The target is a Gcp-like domain-containing protein from Cyanobacterium.

Target sequence: MKATLALHTTSPELGITLVDSQGKKKSQTWNLGRDLGRQLHLILADFITPLTWQDFKFIAVAKGPGSFTSTRIGVVTAKTIAQQLNIPVYGVSTLKSLAWQEAQLKKSEIVLVQMRANNDEVFGSIYKVKNNLNLCSVVDDKLYKNAQWETMVKDYHKQYNKSYSLVVSEQNLGQNSEDILSLANIKYEQEMLNGVFSSWENLMPFYQ

Starting minibinder sequence: PIDLQKLLEAVLSKQEKLFEKLKKKFKKDDDDDDDEDDFDRFTQKQFNKGGMDDIQKAAIKALQDDDDDDDDDD

Folding the sequences together gives this model.
């Protein structure tokens, strides 16, 4: 049991990334929209072939923010698999995964991430980049009124100037399943050191 | 032992039916674009940790009853 899989369903674009026991990565996206709930189990069965679910050591899933209905489809799927296999499952913040991707691409000291929630509000989070692979949360995922978030962005931009990044979430996030898996693997490695693993019982989608 | 593929299909089917039920309950006379955002909040309030567990338990029970009974499915 050495393969790993991440599932990303928070946007109209489904994303799945798999890393097998030899470290070979397979990643794909699908534009399913409303068909996600009907097709996901079939797509997963085909995607993991020739592996079987018994070959997996953990599952990861984007827990949100994002579309609640589609996010819940992904979360319940990952939870069901982990429960039946008695393996760890990692719910990873959509915003954190975008910050992690940005940190791999640029030499920022601070990364701000935003995602539209509705016409008046935005989900936001803020991370300091301590080293190439270590994000330190300054502000956890939270819903803000647009004006409040804009003020925060201006303040951090002024403070950090050229060492600052602002990530605005795209409409299609399926390729970000790679970043979900990367963050989950970091958490898994930490949990192996202390022997206490994330249980499917505590997996919840992001609320609010 | 339950076939995980069949269980996933059953769980997702039950959840899809619940979403459709909630959509009909929520539907309003106005066709406002903000209805999608309001529906998302409405749906969020209807679901909690117990809701996902209940759907999973119902699906498991349905599949186990088929194996034991050889009678009609639910």

All structures and binding effects described here come from computation, not from experiment.

The first mutant combines Leu4→Met, Leu8→His and Gln15→Asn in the binder's first helix, and it comes out behind the starting design in the prediction. The pose shifts. Met4 reaches further across the target, but His8 leaves the target's Thr77, Thr80 and Ile81 for Arg38 and His41, and the shorter Asn15 loses the hydrogen bond to target Arg72. Either loss could explain the result. The starting sequence remains the working design.

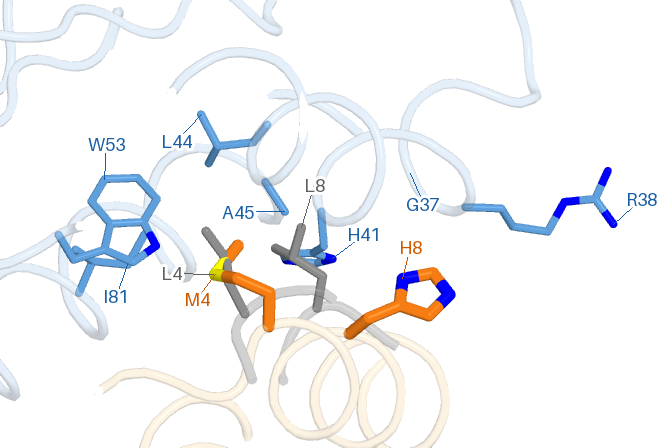
Leu4→Met and Leu8→His near target His41, Trp53 and Ile81, with the old binder laid onto the new pose, old side chains in gray, new ones in orange and target residues in blue. Dashes in these pictures mark polar contacts in a single prediction; only those that persist from model to model count as bonds in the text.

Leu4→Ala, Val11→Tyr and Gln15→Met, on the same helix, are strongly disfavored by the calculation. No reliable pose emerges, so only the old contacts offer clues. Alanine probably cannot fill leucine's place against target Trp53, Ile81 and Gln84, tyrosine may crowd target Val76, and methionine cannot reproduce glutamine's hydrogen bond to target Arg72.

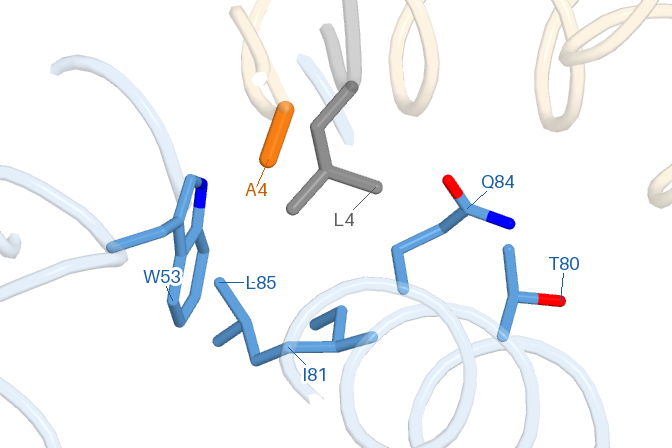
Leu4→Ala beside target Trp53, Ile81 and Gln84.

With Leu8→Phe, Thr43→Leu and Gln56→Tyr, one in each helix, the binder falls far behind in the prediction. Phe8 trades target Ile81 for His41, and Leu43 stays against target Phe68. Where Gln56 hydrogen-bonded to target Thr80, Tyr56 bonds to Gln83 and the backbone of Lys79 and Thr80, and touches Trp200. The binder's Phe19 and Phe47 lose target Ile73 and Arg72, respectively, but the contacts do not clearly explain so large a drop.

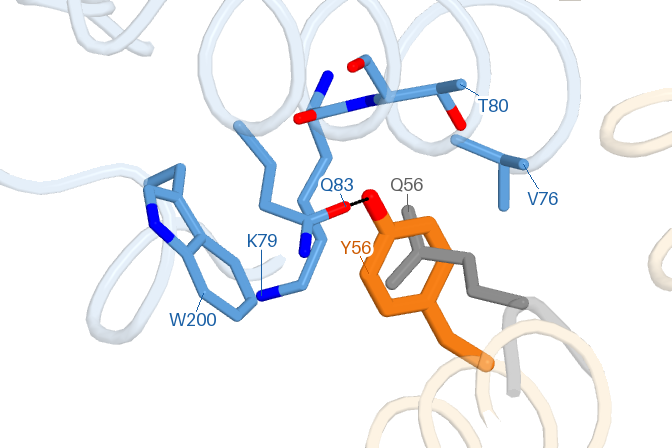
Gln56→Tyr among target Lys79, Thr80, Gln83 and Trp200.

Gln56→Leu alone, in the third helix, comes out level with the working design and is not kept. The hydrogen bond to target Thr80 gives way to packing against Thr80, Gln83 and Trp200. This suggests that nonpolar contact can stand in for the bond.

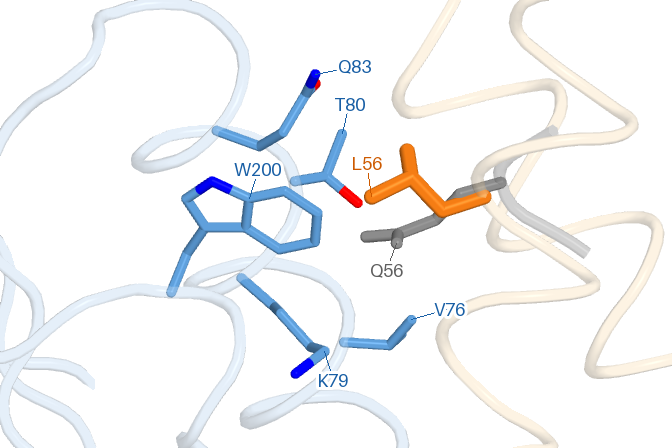
Gln56→Leu with target Thr80, Gln83 and Trp200.

The next mutant carries Leu7→Ser and Leu8→Ser in the first helix and Asn48→Gln in a loop. The calculation disfavors it heavily and finds no trustworthy pose. The leucines had covered target Thr77, Thr80, Ile81 and Gln84, whereas Asn48 only grazed the target. Serine is small and polar, so lost hydrophobic packing is the likeliest cause, although the mutations are not tested separately.

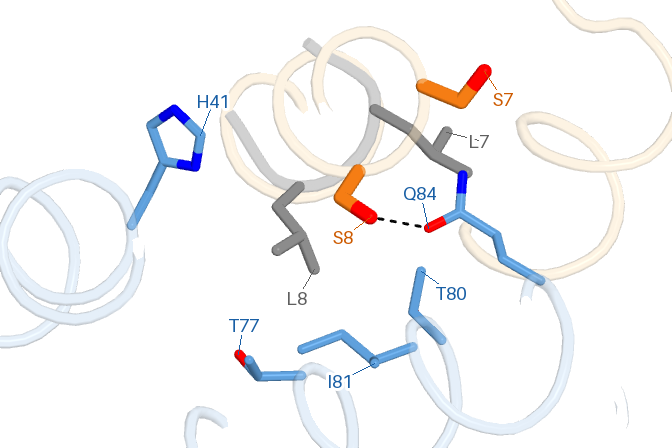
Leu7→Ser and Leu8→Ser near target Thr77, Thr80, Ile81 and Gln84.

Phe19→Trp, further along the first helix, comes out behind in the prediction. Phenylalanine lies against target Thr69, Arg72 and Ile73, while tryptophan keeps only Thr69. A larger ring does not guarantee more contact, and here it seems to fit the surface less well.

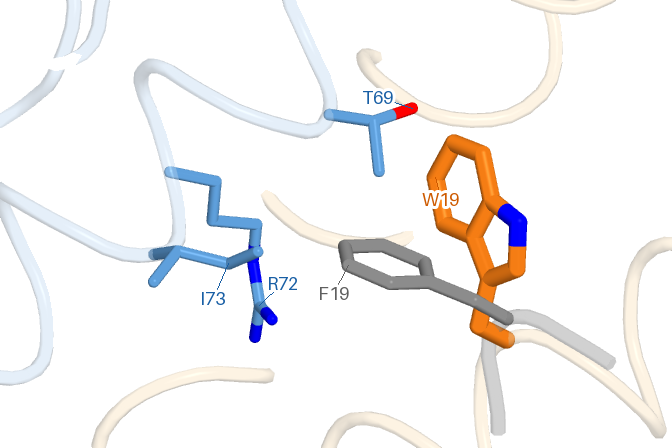
Phe19→Trp beside target Thr69, Arg72 and Ile73.

Gln5→Asn, Glu36→Tyr and Gln56→Ile together are favored by the calculation. In the first helix, Asn5 hydrogen-bonds to target Trp53, where Gln5 had reached the backbone of His41. Binder loop position 36 has no steady contact before or after. Ile56 replaces the hydrogen bond to target Thr80 with packing against Val76, Lys79 and Thr80, and the binder's Met52 also meets that lysine. Branched, nonpolar isoleucine may suit this helical surface, but leucine there made no difference, and no single mutation can take the credit. All three enter the working design.

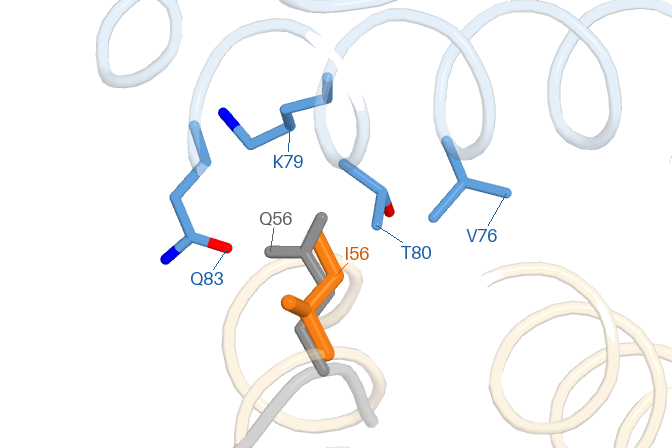
Gln56→Ile with target Val76, Lys79 and Thr80.

The loop mutation Asp37→Glu leaves the prediction essentially unchanged and is not adopted. Both acids form a salt bridge with target Arg116, so the pairing appears to tolerate a longer side chain.

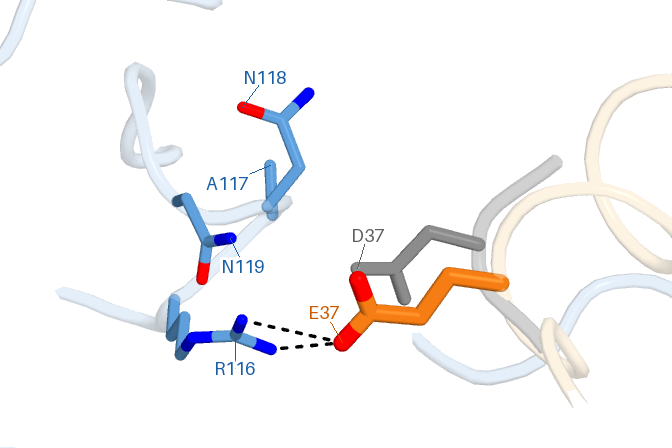
Asp37→Glu near target Arg116 and Asn118.

Lys25→Arg, in the first helix, ties with the working design, which keeps its lysine. Neither residue makes lasting contact with the target, and the positive charge is preserved.

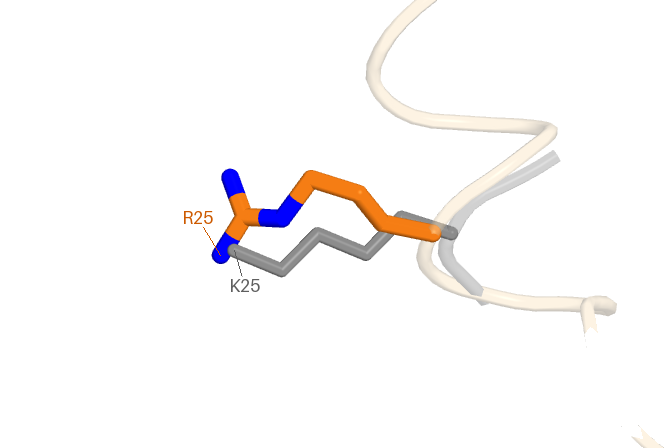
Lys25→Arg, with no target residue close enough to be drawn.

For Glu9→His, the calculation shows no preference, and glutamate stays. Either side chain rests against target His41 from the first helix, which suggests that this contact does not depend on a negative charge.

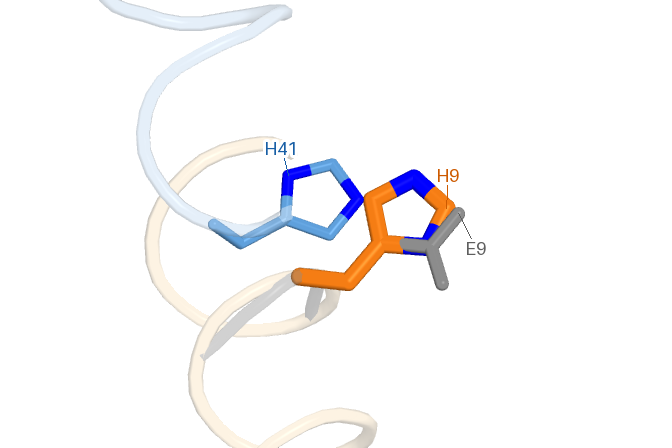
Glu9→His beside target His41.

Met52→Leu, in the third helix, comes out about even and is not carried forward. Leucine retains target Arg72, Val76 and Lys79 but gives up Val75, Met204 and Pro205. A shorter hydrophobic side chain apparently covers enough of this patch.

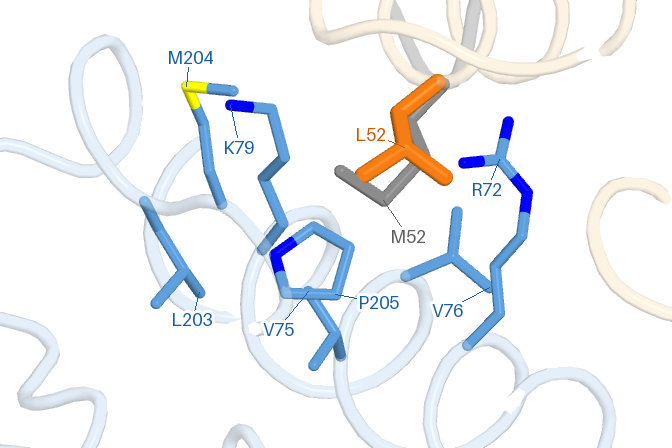
Met52→Leu among target Arg72, Val75, Val76, Lys79 and Pro205.

One helical turn further on, Ile55→Ser is disfavored by the calculation. Isoleucine only brushes target Arg72, and serine has no steady contact, so direct interactions explain little. Elsewhere, the binder's Asp53 gains target Trp200, while its Gln15 and Ile56 lose packing against target Arg72 and Thr80, respectively. Ile55 may help hold the binder's helices in position, a job for which small, polar serine is poorly suited.

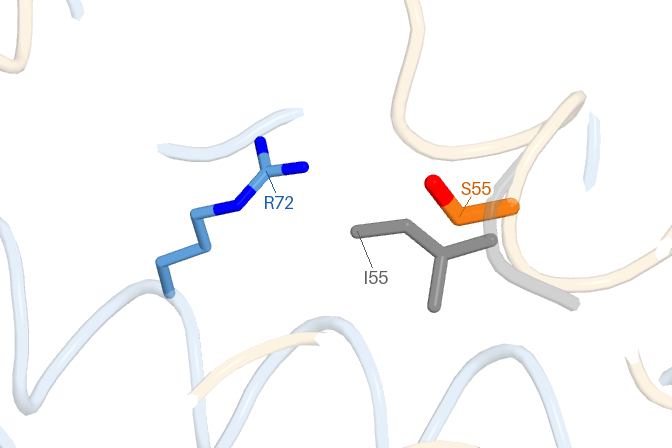
Ile55→Ser near target Arg72.

Glu9→Lys, combined with the loop mutations Asp37→Glu and Asn48→Pro, is neither favored nor disfavored. Lys9 still touches target His41 despite the reversed charge, Glu37 keeps the salt bridge to target Arg116 and adds Asn118, and Pro48 loses a faint contact with target Tyr207. The hydrogen bond from the binder's Gln15 to target Arg72 also disappears, with no evident net cost. The working design stays as it is.

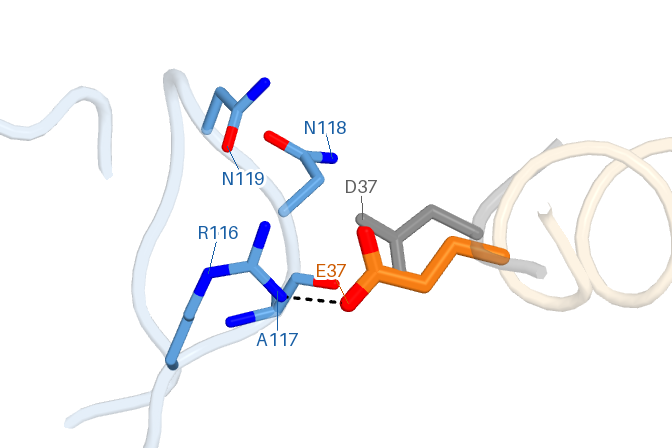
Asp37→Glu with target Arg116, Ala117, Asn118 and Asn119.

A mutant with Leu4→Ile, Leu8→Phe and Gln44→Leu also draws level in the prediction and is set aside. Ile4 keeps target Trp53 but loses Ile81, while Phe8 holds leucine's contacts and adds target His41, Leu44 and Trp53. In the second helix, the binder's new Leu44 adds target Pro205, but its Asp40 loses target Ser67 and Phe68, so gains and losses may cancel. Phe8 is tolerated in this company, which cautions against blaming it alone for the earlier large drop.

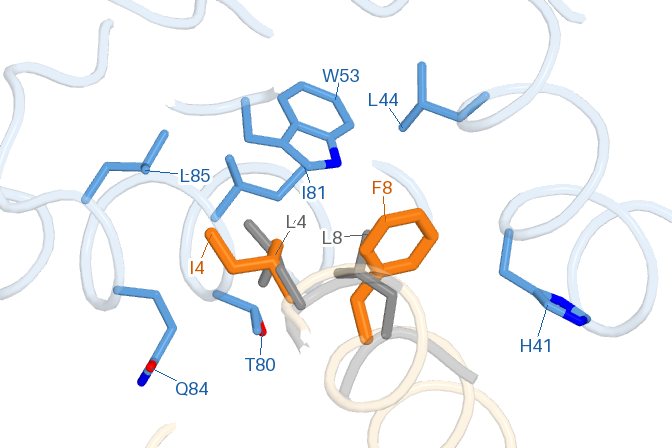
Leu4→Ile and Leu8→Phe near target His41, Leu44, Trp53 and Ile81.

Gly50→Ala, early in the third helix, comes out ahead in the prediction and joins the working design. Glycine lightly touches target Arg72 and Met204, and alanine has no steady contact, so the benefit is probably indirect. Alanine favors helix formation more than glycine does and may steady this segment. Elsewhere, the binder's Leu12 meets target Ile73, and its Asp32 and Asp35 form salt bridges with target Arg34 and Arg116, respectively. Some contacts lapse, including that of the binder's Leu4 with target Leu85.

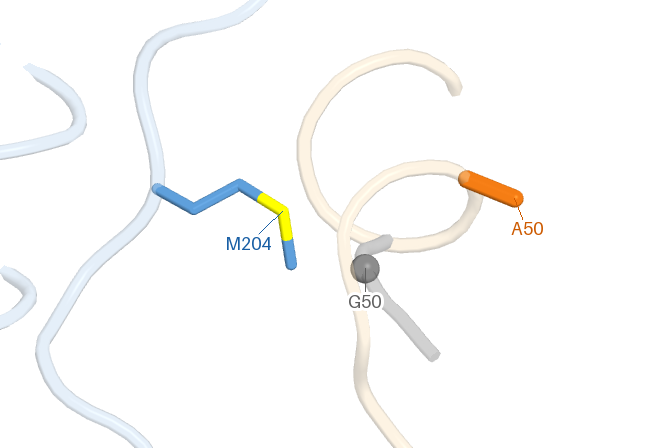
Gly50→Ala near target Met204.

Met52→Asn puts the binder far behind the working design in the prediction. Asparagine gains a hydrogen bond to target Arg72 and still touches Lys79, but it leaves Val75 and Val76. The binder's Val11 loses target Val76 as well. Since leucine was tolerated at position 52, the likely requirement is nonpolar bulk, which the new hydrogen bond does not replace.

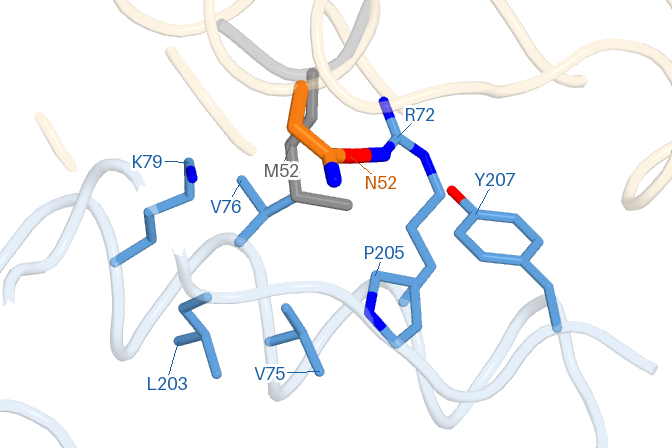
Met52→Asn among target Arg72, Val75, Val76 and Lys79.

The best design overall carries Gln5→Asn, Glu36→Tyr, Gly50→Ala and Gln56→Ile. The calculation favors it over the start and models its interface with confidence. In this complex, the binder's Tyr36 lies against target Ala117, Phe123, Leu143 and Gln208, although it had no steady contact when introduced.

Final sequence: PIDLNKLLEAVLSKQEKLFEKLKKKFKKDDDDDDDYDDFDRFTQKQFNKAGMDDIIKAAIKALQDDDDDDDDDD

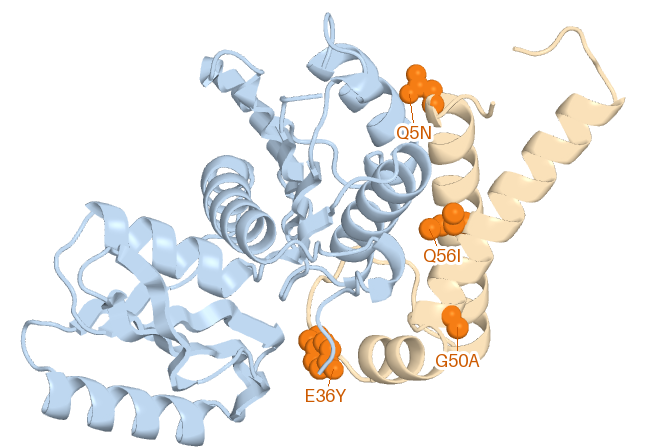
The whole final complex, with the target in pale blue, the binder in pale orange and side chains that differ from the start as orange spheres.

Against this target, the predictions favor a hydrophobic face laid along the target helix that runs from Phe68 to Gln84. The binder's Leu4, Leu7 and Leu8 cover the region around target Thr80, Ile81 and nearby Trp53, while its Val11, Met52 and Ile56 gather around target Val76. The clearest evidence comes from single mutations in the binder, which favor methionine or leucine over asparagine at 52, phenylalanine over tryptophan at 19, isoleucine over serine at 55 and alanine over glycine at 50. The last two hardly touch the target and probably support the binder's own shape.

Around that core, the favored model pairs acidic binder residues with target Arg34, Arg38, Lys79 and Arg116, and sets the second helix against target Phe68 and Tyr207. Binder position 37 accepts either acid, 9 accepts either charge, and 56 accepts an aliphatic side chain in place of glutamine. The combined mutants argue, less directly, against small or polar residues at positions 4, 7 and 8, and suggest caution with tyrosine at 11 or 56. Above all, the predictions favor keeping the nonpolar core intact over trading its packing for an extra hydrogen bond.